An arginine on one strand of the target, a PE-PGRS virulence associated protein, offered a positive charge in a site otherwise rich in prolines, glycines and acidic residues. Mutants of an antibody Fv were compared against this site. All structures and outcomes described here were predicted by a model, and none was measured in an experiment.

Target sequence: MELGMIIPNVMLGGIPIVIHGGAPQCQYQAVDGGVERLRLSGGAAVQMTHWRKTAITISGSGWIGTGMLGLDFDSPLELRCNASLGVSGRTAADRVFTIPGEVRPDAGPWGLALVGREWVRTDVSSAGQVITVSEIPGAQLYRVEWWPLFHVFASIPPEALDSSNNSRTWQIVAEEI

Starting Fv: VH: QVQLQESGPGLVKPSETLSLTCTVSGFLVGFYDWHWVRQAPGKGLEWLGVIFILRATDYNTPFTSRLTISVDTSKNQFSLKLSSVTAADTAVYYCARSFNWVLDHWGQGTLVTVSS VL: EIVLTQSPDFQSVTPKEKVTITCRASQSDLTALHWYQQKPDQSPKLLIKHVTKLESGIPSRFSGSGSGTDFTLTINSLEAEDAATYYCQQGDKYPWTFGQGTKLEIK

Structure prediction before any mutation:
Amino acid sequence: MELGMIIPNVMLGGIPIVIHGGAPQCQYQAVDGGVERLRLSGGAAVQMTHWRKTAITISGSGWIGTGMLGLDFDSPLELRCNASLGVSGRTAADRVFTIPGEVRPDAGPWGLALVGREWVRTDVSSAGQVITVSEIPGAQLYRVEWWPLFHVFASIPPEALDSSNNSRTWQIVAEEI
Amino acid sequence: QVQLQESGPGLVKPSETLSLTCTVSGFLVGFYDWHWVRQAPGKGLEWLGVIFILRATDYNTPFTSRLTISVDTSKNQFSLKLSSVTAADTAVYYCARSFNWVLDHWGQGTLVTVSS
Amino acid sequence: EIVLTQSPDFQSVTPKEKVTITCRASQSDLTALHWYQQKPDQSPKLLIKHVTKLESGIPSRFSGSGSGTDFTLTINSLEAEDAATYYCQQGDKYPWTFGQGTKLEIK
Repeated sequence: MELGMIIPNVMLGGIPIVIHGGAPQCQYQAVDGGVERLRLSGGAAVQMTHWRKTAITISGSGWIGTGMLGLDFDSPLELRCNASLGVSGRTAADRVFTIPGEVRPDAGPWGLALVGREWVRTDVSSAGQVITVSEIPGAQLYRVEWWPLFHVFASIPPEALDSSNNSRTWQIVAEEI
Repeated sequence: QVQLQESGPGLVKPSETLSLTCTVSGFLVGFYDWHWVRQAPGKGLEWLGVIFILRATDYNTPFTSRLTISVDTSKNQFSLKLSSVTAADTAVYYCARSFNWVLDHWGQGTLVTVSS
Repeated sequence: EIVLTQSPDFQSVTPKEKVTITCRASQSDLTALHWYQQKPDQSPKLLIKHVTKLESGIPSRFSGSGSGTDFTLTINSLEAEDAATYYCQQGDKYPWTFGQGTKLEIK
């Protein structure tokens, strides 16, 4: 069974990124420097987590239009992404999840239940960042997915702003503040 | 170039539904997030709620049971309905667009009086 | 909910003087803190966005600053047309909130 899902536009600073070749692709990476691992004198390891931040790469091709020329890249920008993040439970009893981060405000999170070999979409209820996934008979595991929201500093390469660019690829690089 | 214009009845009876429409020119209503803000006479600004590009809504806590914000893309409009009004709902109502977390375009405002 | 408290509520000022209005937030590290001017019987007009950024078409006598919980709007040589009510607003978290307003009048 094939179910269509409408993938939202990536929005940077309130402006949708619209390209002729389809939707841009988001990828997420950890920013280095917030986590350290140390060995104690007895050999035991300790992980020190000072902060965890995300770097976002938005890939596409062609010109992205004139709307991005008006953005102030020296200011924080809102980034609404189109690639999902998710958390999974360990057993069929795990139906309550806390989303670690922000969800884009224009599209809420969704639930998935593993029934047999297939993930089936199911309803959720929300209380802040706490999400409860509706029970499905026979489900082995539950998962919550969402499209993230980030507060970023970003840069756009010249190729993306070039109105003569029909097909050259580019990357917009953004880092969570 | 961008203009927002509120319209609707200026007088509404208590317990009835206040209904307002914002007509947008210069932007397509389906591509942005749209807000309602109100101001009681002699008082400050109060944020009521937003409808986002994907039609999700978020309403200020006192209004969650009474407020509905909707979009009509065919008329390039968005609307507010506030049910069960009282005299406390008398205010000037503004529609607005958000851009990068700021309300950068506002309508002129329309006064709605709730009175018997 | 983030509460914004402005000071003063009201100020009577002389033209050409420097005027300072403050906005204190109930939570730290806001980045989407903005200032609006509202003249009588008019809609609010954006002056300063994102703490320090002057909106296009706004005179340079207006400036914004701040960090942490304390934010300031400054008018560096008040002109008669600056008589208005000024509001701070945060867009960092829903519900969005406004300060209670600061009314400036000309002596």

The prefixes H: and L: mark the antibody's heavy and light chains, unprefixed residues belong to the target, and numbering is sequential along each chain. Each mutant was built from the running best, initially the starting Fv, and compared with it.

The first mutant combined H:Phe52 to Asn with H:Asn100 to Tyr. In CDR-H2, H:Phe52 lay against Pro105 and Asp106. In CDR-H3, H:Asn100 touched Gly13 and Leu77 and hydrogen-bonded to the backbone of Pro76 and Glu78. The pair ranked worse and was set aside. The model could not place it reliably, and the loss of either the ring or the backbone bonds may have been responsible.

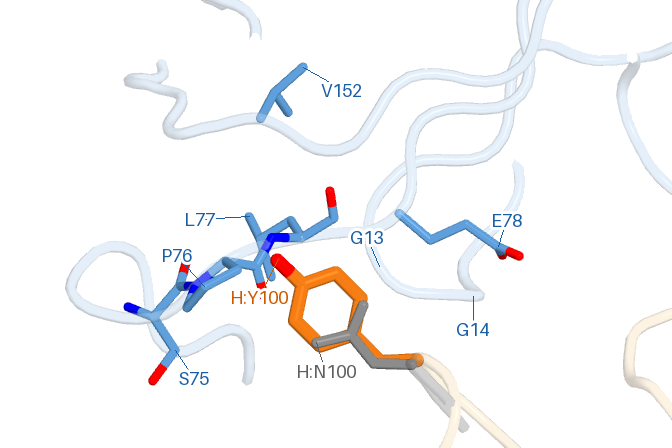
H:Asn100 to Tyr is overlaid on the earlier pose near Gly13, Pro76, Leu77 and Glu78, with the old side chain gray, the new one orange and target residues blue. Each close-up shows one of several predicted models, with close polar atoms joined by dashes; the text follows the consensus of the predictions, so the two can differ.

L:Thr31 to His altered a CDR-L1 residue that rested on Pro76. This substitution was predicted to be beneficial and entered the running best. The histidine contacted Ile177 instead, suggesting that its ring reached a nonpolar surface beyond the range of threonine.

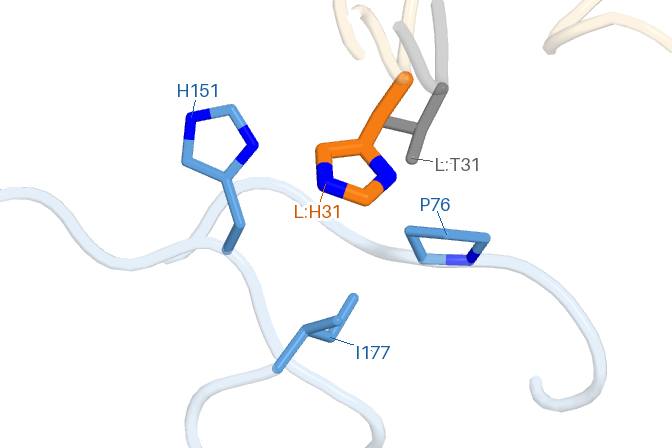
L:Thr31 to His is shown with Pro76, His151 and Ile177.

H:Asn100 to Thr, made alone, replaced the amide that bonded to the backbone of Pro76 and Glu78. It was computed to be strongly unfavorable, and no dependable complex emerged. Threonine is also polar, but it is shorter and branched, and probably could not reproduce those hydrogen bonds.

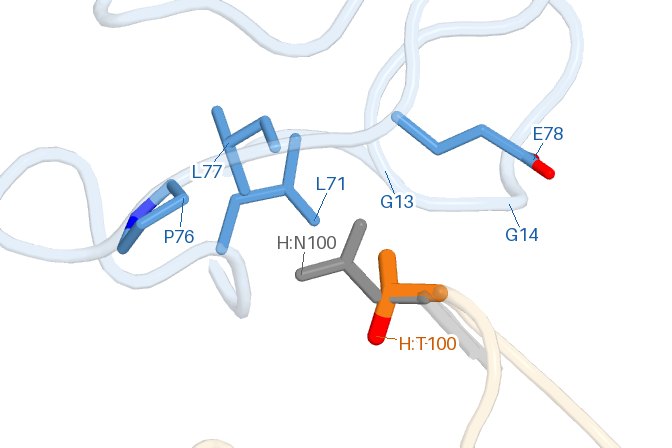
H:Asn100 to Thr is overlaid on the earlier pose beside Gly13, Pro76, Leu77 and Glu78.

H:Phe52 to Val, at the contact with Pro105 and Asp106, was paired with L:Lys93 to Arg, at a CDR-L3 position with no consistent target contact. The mutant ranked far worse, and its binding geometry was uncertain. Since aromatic rings stack well on proline, losing the phenylalanine seemed the likelier cause, although the two substitutions were not separated.

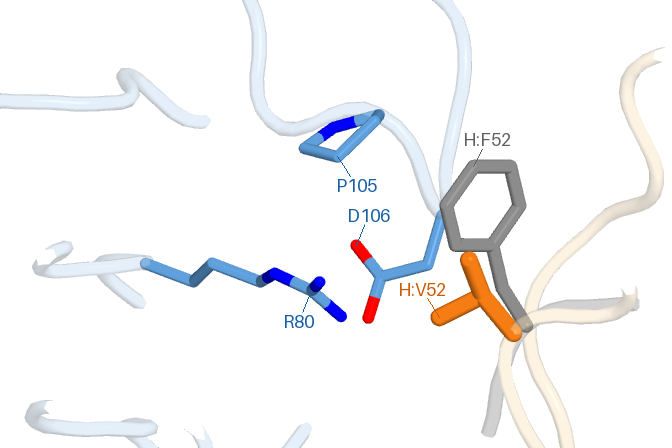
H:Phe52 to Val is set on the earlier pose near Arg80, Pro105 and Asp106.

In CDR-L2, L:Lys53 to Ala changed the residue that formed a salt bridge with Asp72. By the model, this mutant was much less likely to bind, and it had no well-defined position on the target. A methyl group supplies neither the charge nor the reach of lysine, so the ion pair probably helped to anchor the light chain.

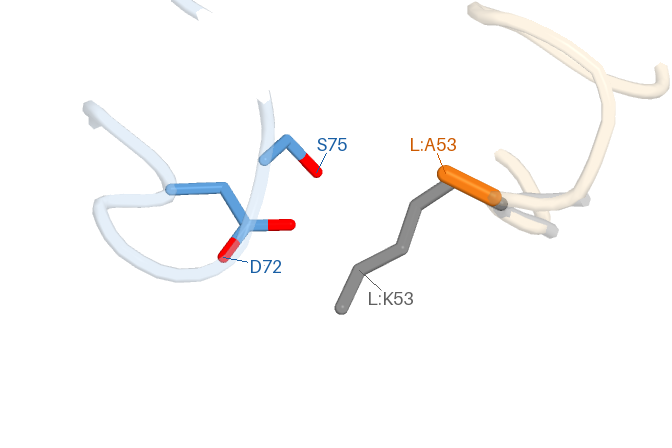
L:Lys53 to Ala is overlaid on the earlier pose with Asp72 and Ser75.

H:Asp33 to Gln was tested with H:Ala56 to Tyr. The CDR-H1 aspartate formed a salt bridge with Arg80, and the CDR-H2 alanine sat against Asp106. Together the substitutions were expected to hurt considerably. New contacts could not be assigned, leaving both the lost charge and crowding by the tyrosine as possible reasons.

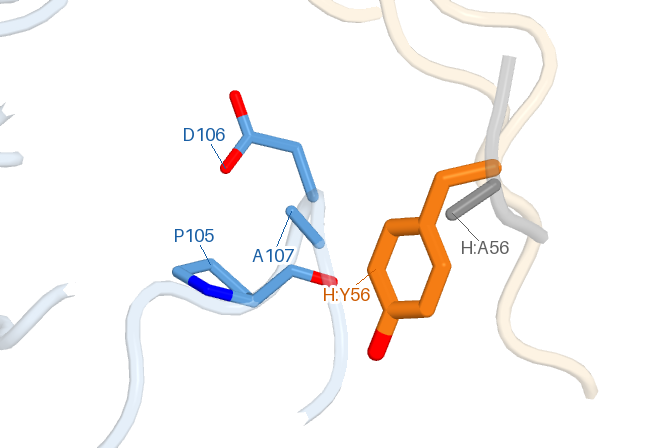
H:Ala56 to Tyr is placed on the earlier pose beside Pro105, Asp106 and Ala107.

Another mutant joined H:Asp33 to Trp, at the partner of Arg80, with L:His50 to Leu, at a CDR-L2 residue that only grazed Pro76. The prediction was strongly deleterious and gave no trustworthy arrangement of the complex. Glutamine and tryptophan both removed the negative charge at H:33, which was consistent with a need for the salt bridge, but neither was tested alone.

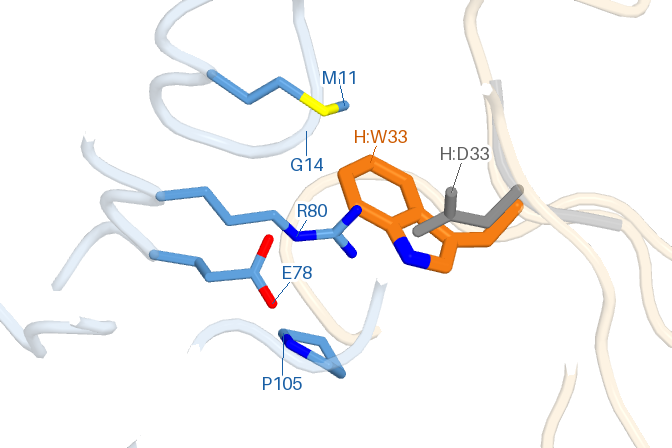
H:Asp33 to Trp is overlaid on the earlier pose among Met11, Glu78, Arg80 and Pro105.

H:Asn100 to Ile and H:Trp101 to Met changed neighbors in CDR-H3. Beside the backbone-binding asparagine, the tryptophan covered Pro76, Leu77, Glu78 and His151 and hydrogen-bonded to Glu78. This mutant ranked far worse and could not be positioned with confidence. Neither new side chain can donate a hydrogen bond, which may have left the loop poorly attached.

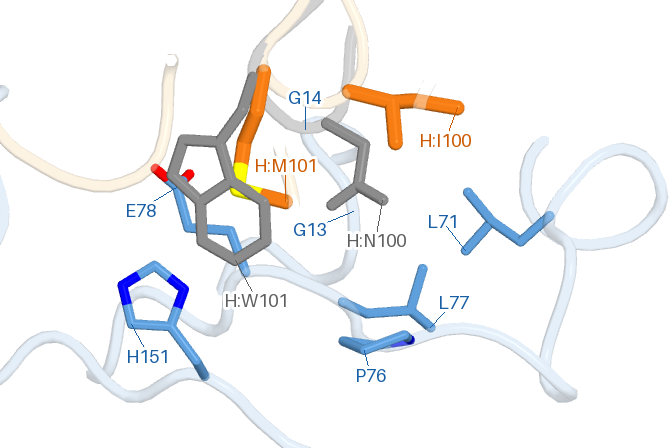
H:Asn100 to Ile and H:Trp101 to Met appear with Gly13, Pro76, Leu77, Glu78 and His151.

H:Phe52 to Trp exchanged the ring lying on Pro105 and Asp106 for another aromatic. The single substitution was computed to be highly unfavorable, and the model settled on no reliable interface. Aromatic character alone was apparently insufficient, perhaps because the larger indole did not fit.

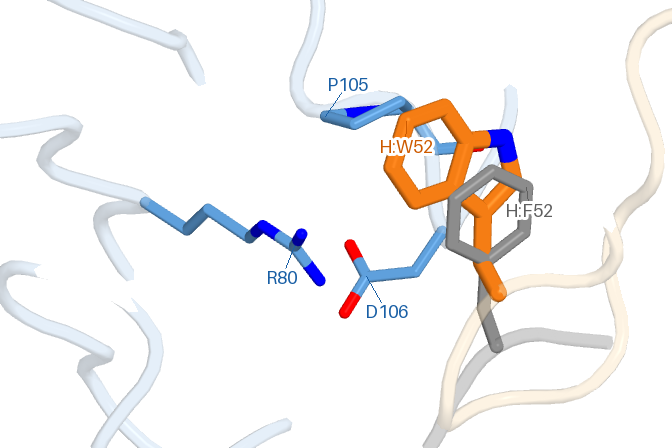
H:Phe52 to Trp is shown with Arg80, Pro105 and Asp106.

H:Phe52 to Tyr and H:Asn100 to Gly revisited the ring over Pro105 and Asp106 and the amide at the Pro76 and Glu78 backbone. The model judged the pair much less likely to bind and left its placement unresolved. Glycine has no side chain to make the asparagine's bonds, which could account for the result, so tolerance of the added hydroxyl at H:52 remained unknown.

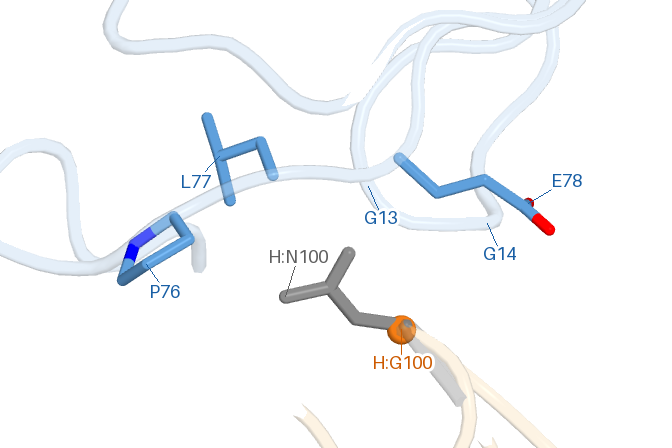
H:Asn100 to Gly is set on the earlier pose near Gly13, Pro76, Leu77 and Glu78.

H:Gly30 to Ser fell at a CDR-H1 position without a persistent target contact. It was predicted to be about neutral and was not retained. The serine also made no lasting contact, which probably explained the indifference. Elsewhere L:His50 met Ser75 and L:Lys53 met Asp74, with no evident benefit.

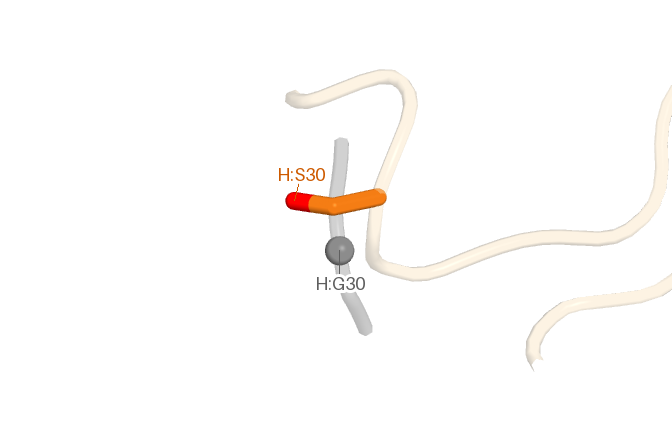
H:Gly30 to Ser is shown with no target residue near enough to draw.

H:Leu54 to Tyr was combined with L:Ala32 to Phe. The CDR-H2 leucine touched Pro8 and Asp106, whereas the CDR-L1 alanine had no stable partner. The mutant ranked far better, and both substitutions joined L:His31 in the running best. H:Tyr54 kept the leucine's contacts and added hydrogen bonds to Asn9, including its backbone, while L:Phe32 settled against Pro76, Leu77 and His151. H:Trp101 traded Leu77 for Leu149, L:His50 rested on Pro76, and H:Asp33 came near the like charge of Glu78. The new hydrogen bonds and the added nonpolar packing could each have contributed.

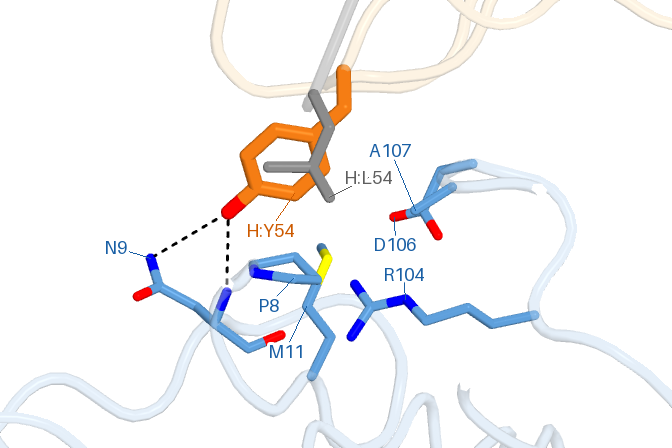
H:Leu54 to Tyr appears with Pro8, Asn9, Met11 and Asp106.

H:Ala56 to Arg came with H:Trp101 to Leu. The alanine touched only Asp106, while the tryptophan now lay against Glu78, Leu149 and His151 and still hydrogen-bonded to Glu78. The pair was expected to help greatly and was carried forward. H:Arg56 extended along Asp106, Ala107 and Gly108 and bonded to the Gly108 backbone. H:Leu101 stayed against Glu78 and His151 without the hydrogen bond, and H:Asp33 was no longer close to Glu78. A flexible, positive side chain plausibly suited the exposed backbone of the Asp106 loop, though reduced charge repulsion or a better fit at H:101 may also have mattered.

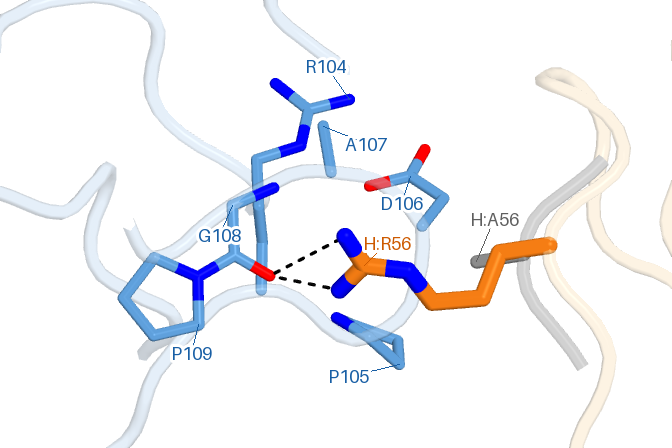
H:Ala56 to Arg is shown along the target residues from Arg104 to Pro109.

In CDR-L3, L:Gly91 to Ser accompanied L:Asp92 to Asn. The glycine had no regular contact, and the aspartate only brushed His151. The ranking was essentially unchanged, so the running best stood. The new residues engaged the target no more than the old ones, suggesting that both positions were peripheral.

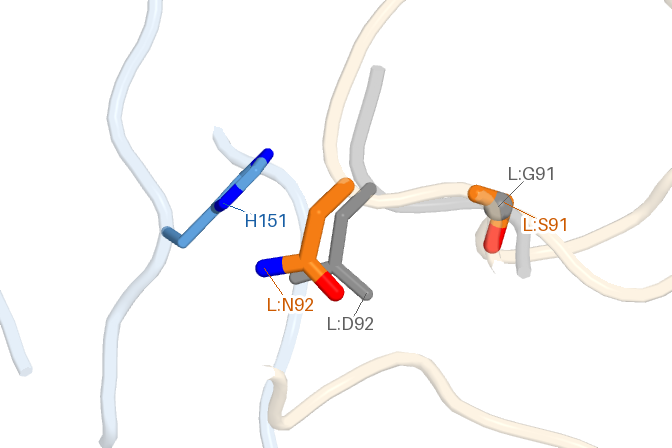
L:Gly91 to Ser and L:Asp92 to Asn appear with His151.

L:Phe32 to Leu replaced the ring that spanned Pro76, Leu77 and His151. The substitution was computed to be unfavorable and was dropped. Leucine retained Pro76 and His151 but missed Leu77, and neighboring L:His31 lost a contact it had by then acquired with Pro76. The broader phenyl ring probably filled this patch more completely.

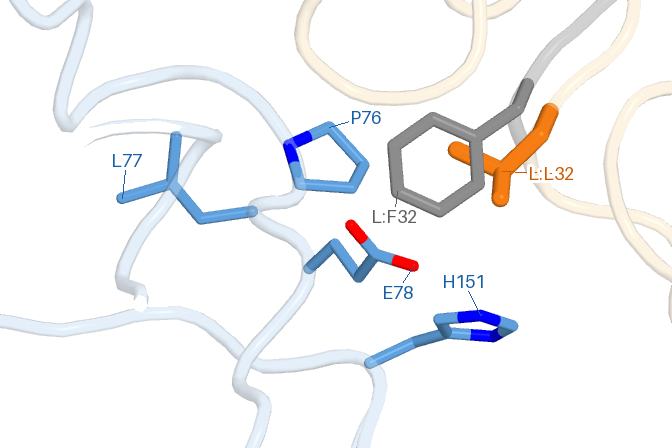
L:Phe32 to Leu is shown with Pro76, Leu77, Glu78 and His151.

H:Leu101 to Tyr, at the contact with Glu78 and His151, was paired with L:His31 to Val, at the contact with Pro76 and Ile177. This mutant was predicted to be strongly deleterious. The tyrosine touched the same residues as the leucine, while the valine kept only Pro76. Losing Ile177 fitted the earlier advantage of histidine over threonine, but so small a change in contacts did not clearly explain so large a drop.

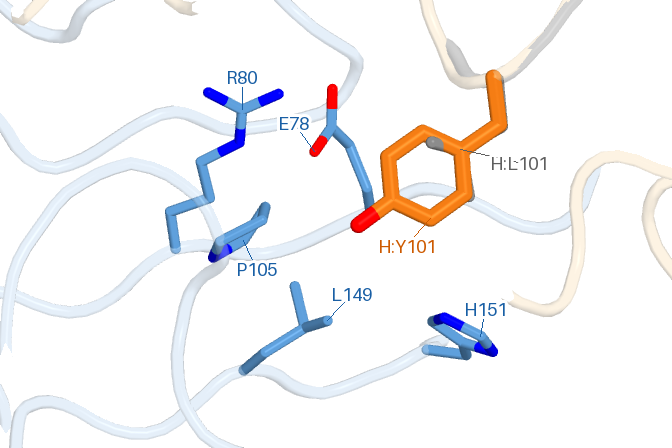
H:Leu101 to Tyr appears with Glu78, Arg80, Leu149 and His151.

H:Phe52 to Glu and H:Asn100 to Ile again changed the ring on Pro105 and Asp106 and the amide bonded to the Pro76 and Glu78 backbone. The combination ranked far worse and yielded no credible bound structure. Repulsion between the glutamate and Asp106 may have compounded the loss of ring packing and hydrogen bonds.

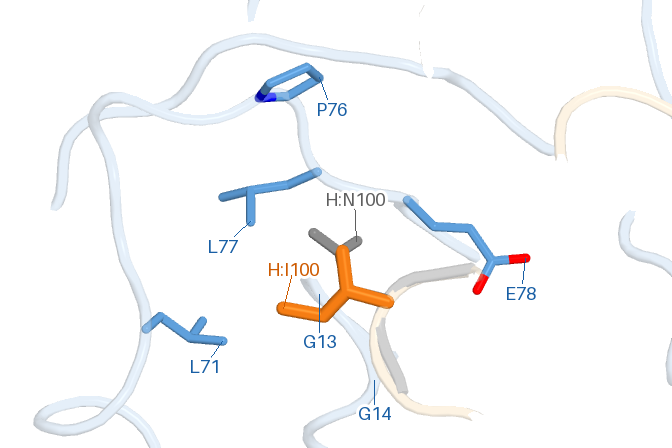
H:Asn100 to Ile is overlaid on the earlier pose near Gly13, Pro76, Leu77 and Glu78.

The best design overall carried H:Leu54 to Tyr, H:Ala56 to Arg, H:Trp101 to Leu, L:Thr31 to His and L:Ala32 to Phe. It ranked far better than the starting Fv, and its interface was predicted with confidence.

Final Fv: VH: QVQLQESGPGLVKPSETLSLTCTVSGFLVGFYDWHWVRQAPGKGLEWLGVIFIYRRTDYNTPFTSRLTISVDTSKNQFSLKLSSVTAADTAVYYCARSFNLVLDHWGQGTLVTVSS VL: EIVLTQSPDFQSVTPKEKVTITCRASQSDLHFLHWYQQKPDQSPKLLIKHVTKLESGIPSRFSGSGSGTDFTLTINSLEAEDAATYYCQQGDKYPWTFGQGTKLEIK

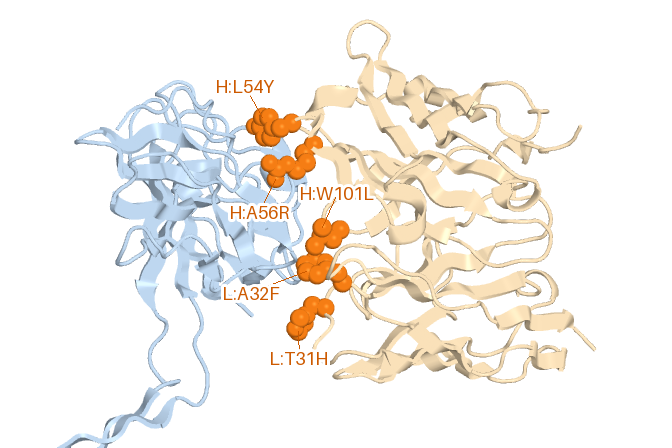
The whole final complex is shown with the target pale blue, the antibody pale orange and the side chains that differ from the start as orange spheres.

Against this target, the predictions favored keeping an amide at H:Asn100 for the backbone of Pro76 and Glu78, a phenyl ring at H:Phe52 over Pro105 and Asp106, and a positive charge at L:Lys53 opposite Asp72. Single substitutions supported each of these, as well as histidine at L:31 reaching Ile177 and phenylalanine at L:32 covering Pro76, Leu77 and His151. On the evidence of paired substitutions only, they also favored an acid at H:33 facing Arg80, tyrosine at H:54 and arginine at H:56 bonding to the backbone of Asn9 and Gly108 respectively, and leucine at H:101. H:Ile53, H:Phe99 and L:Tyr94 supplied further packing but were never varied.

The predictions argued against replacing H:Asn100, shrinking H:Phe52 or enlarging it to tryptophan, removing either salt bridge, or trimming the ring at L:32. Mutants carrying tyrosine at H:56 or H:101 also ranked poorly, though each had a second substitution. Small changes at H:30, L:91 and L:92, on the margins of the interface, offered no predicted gain.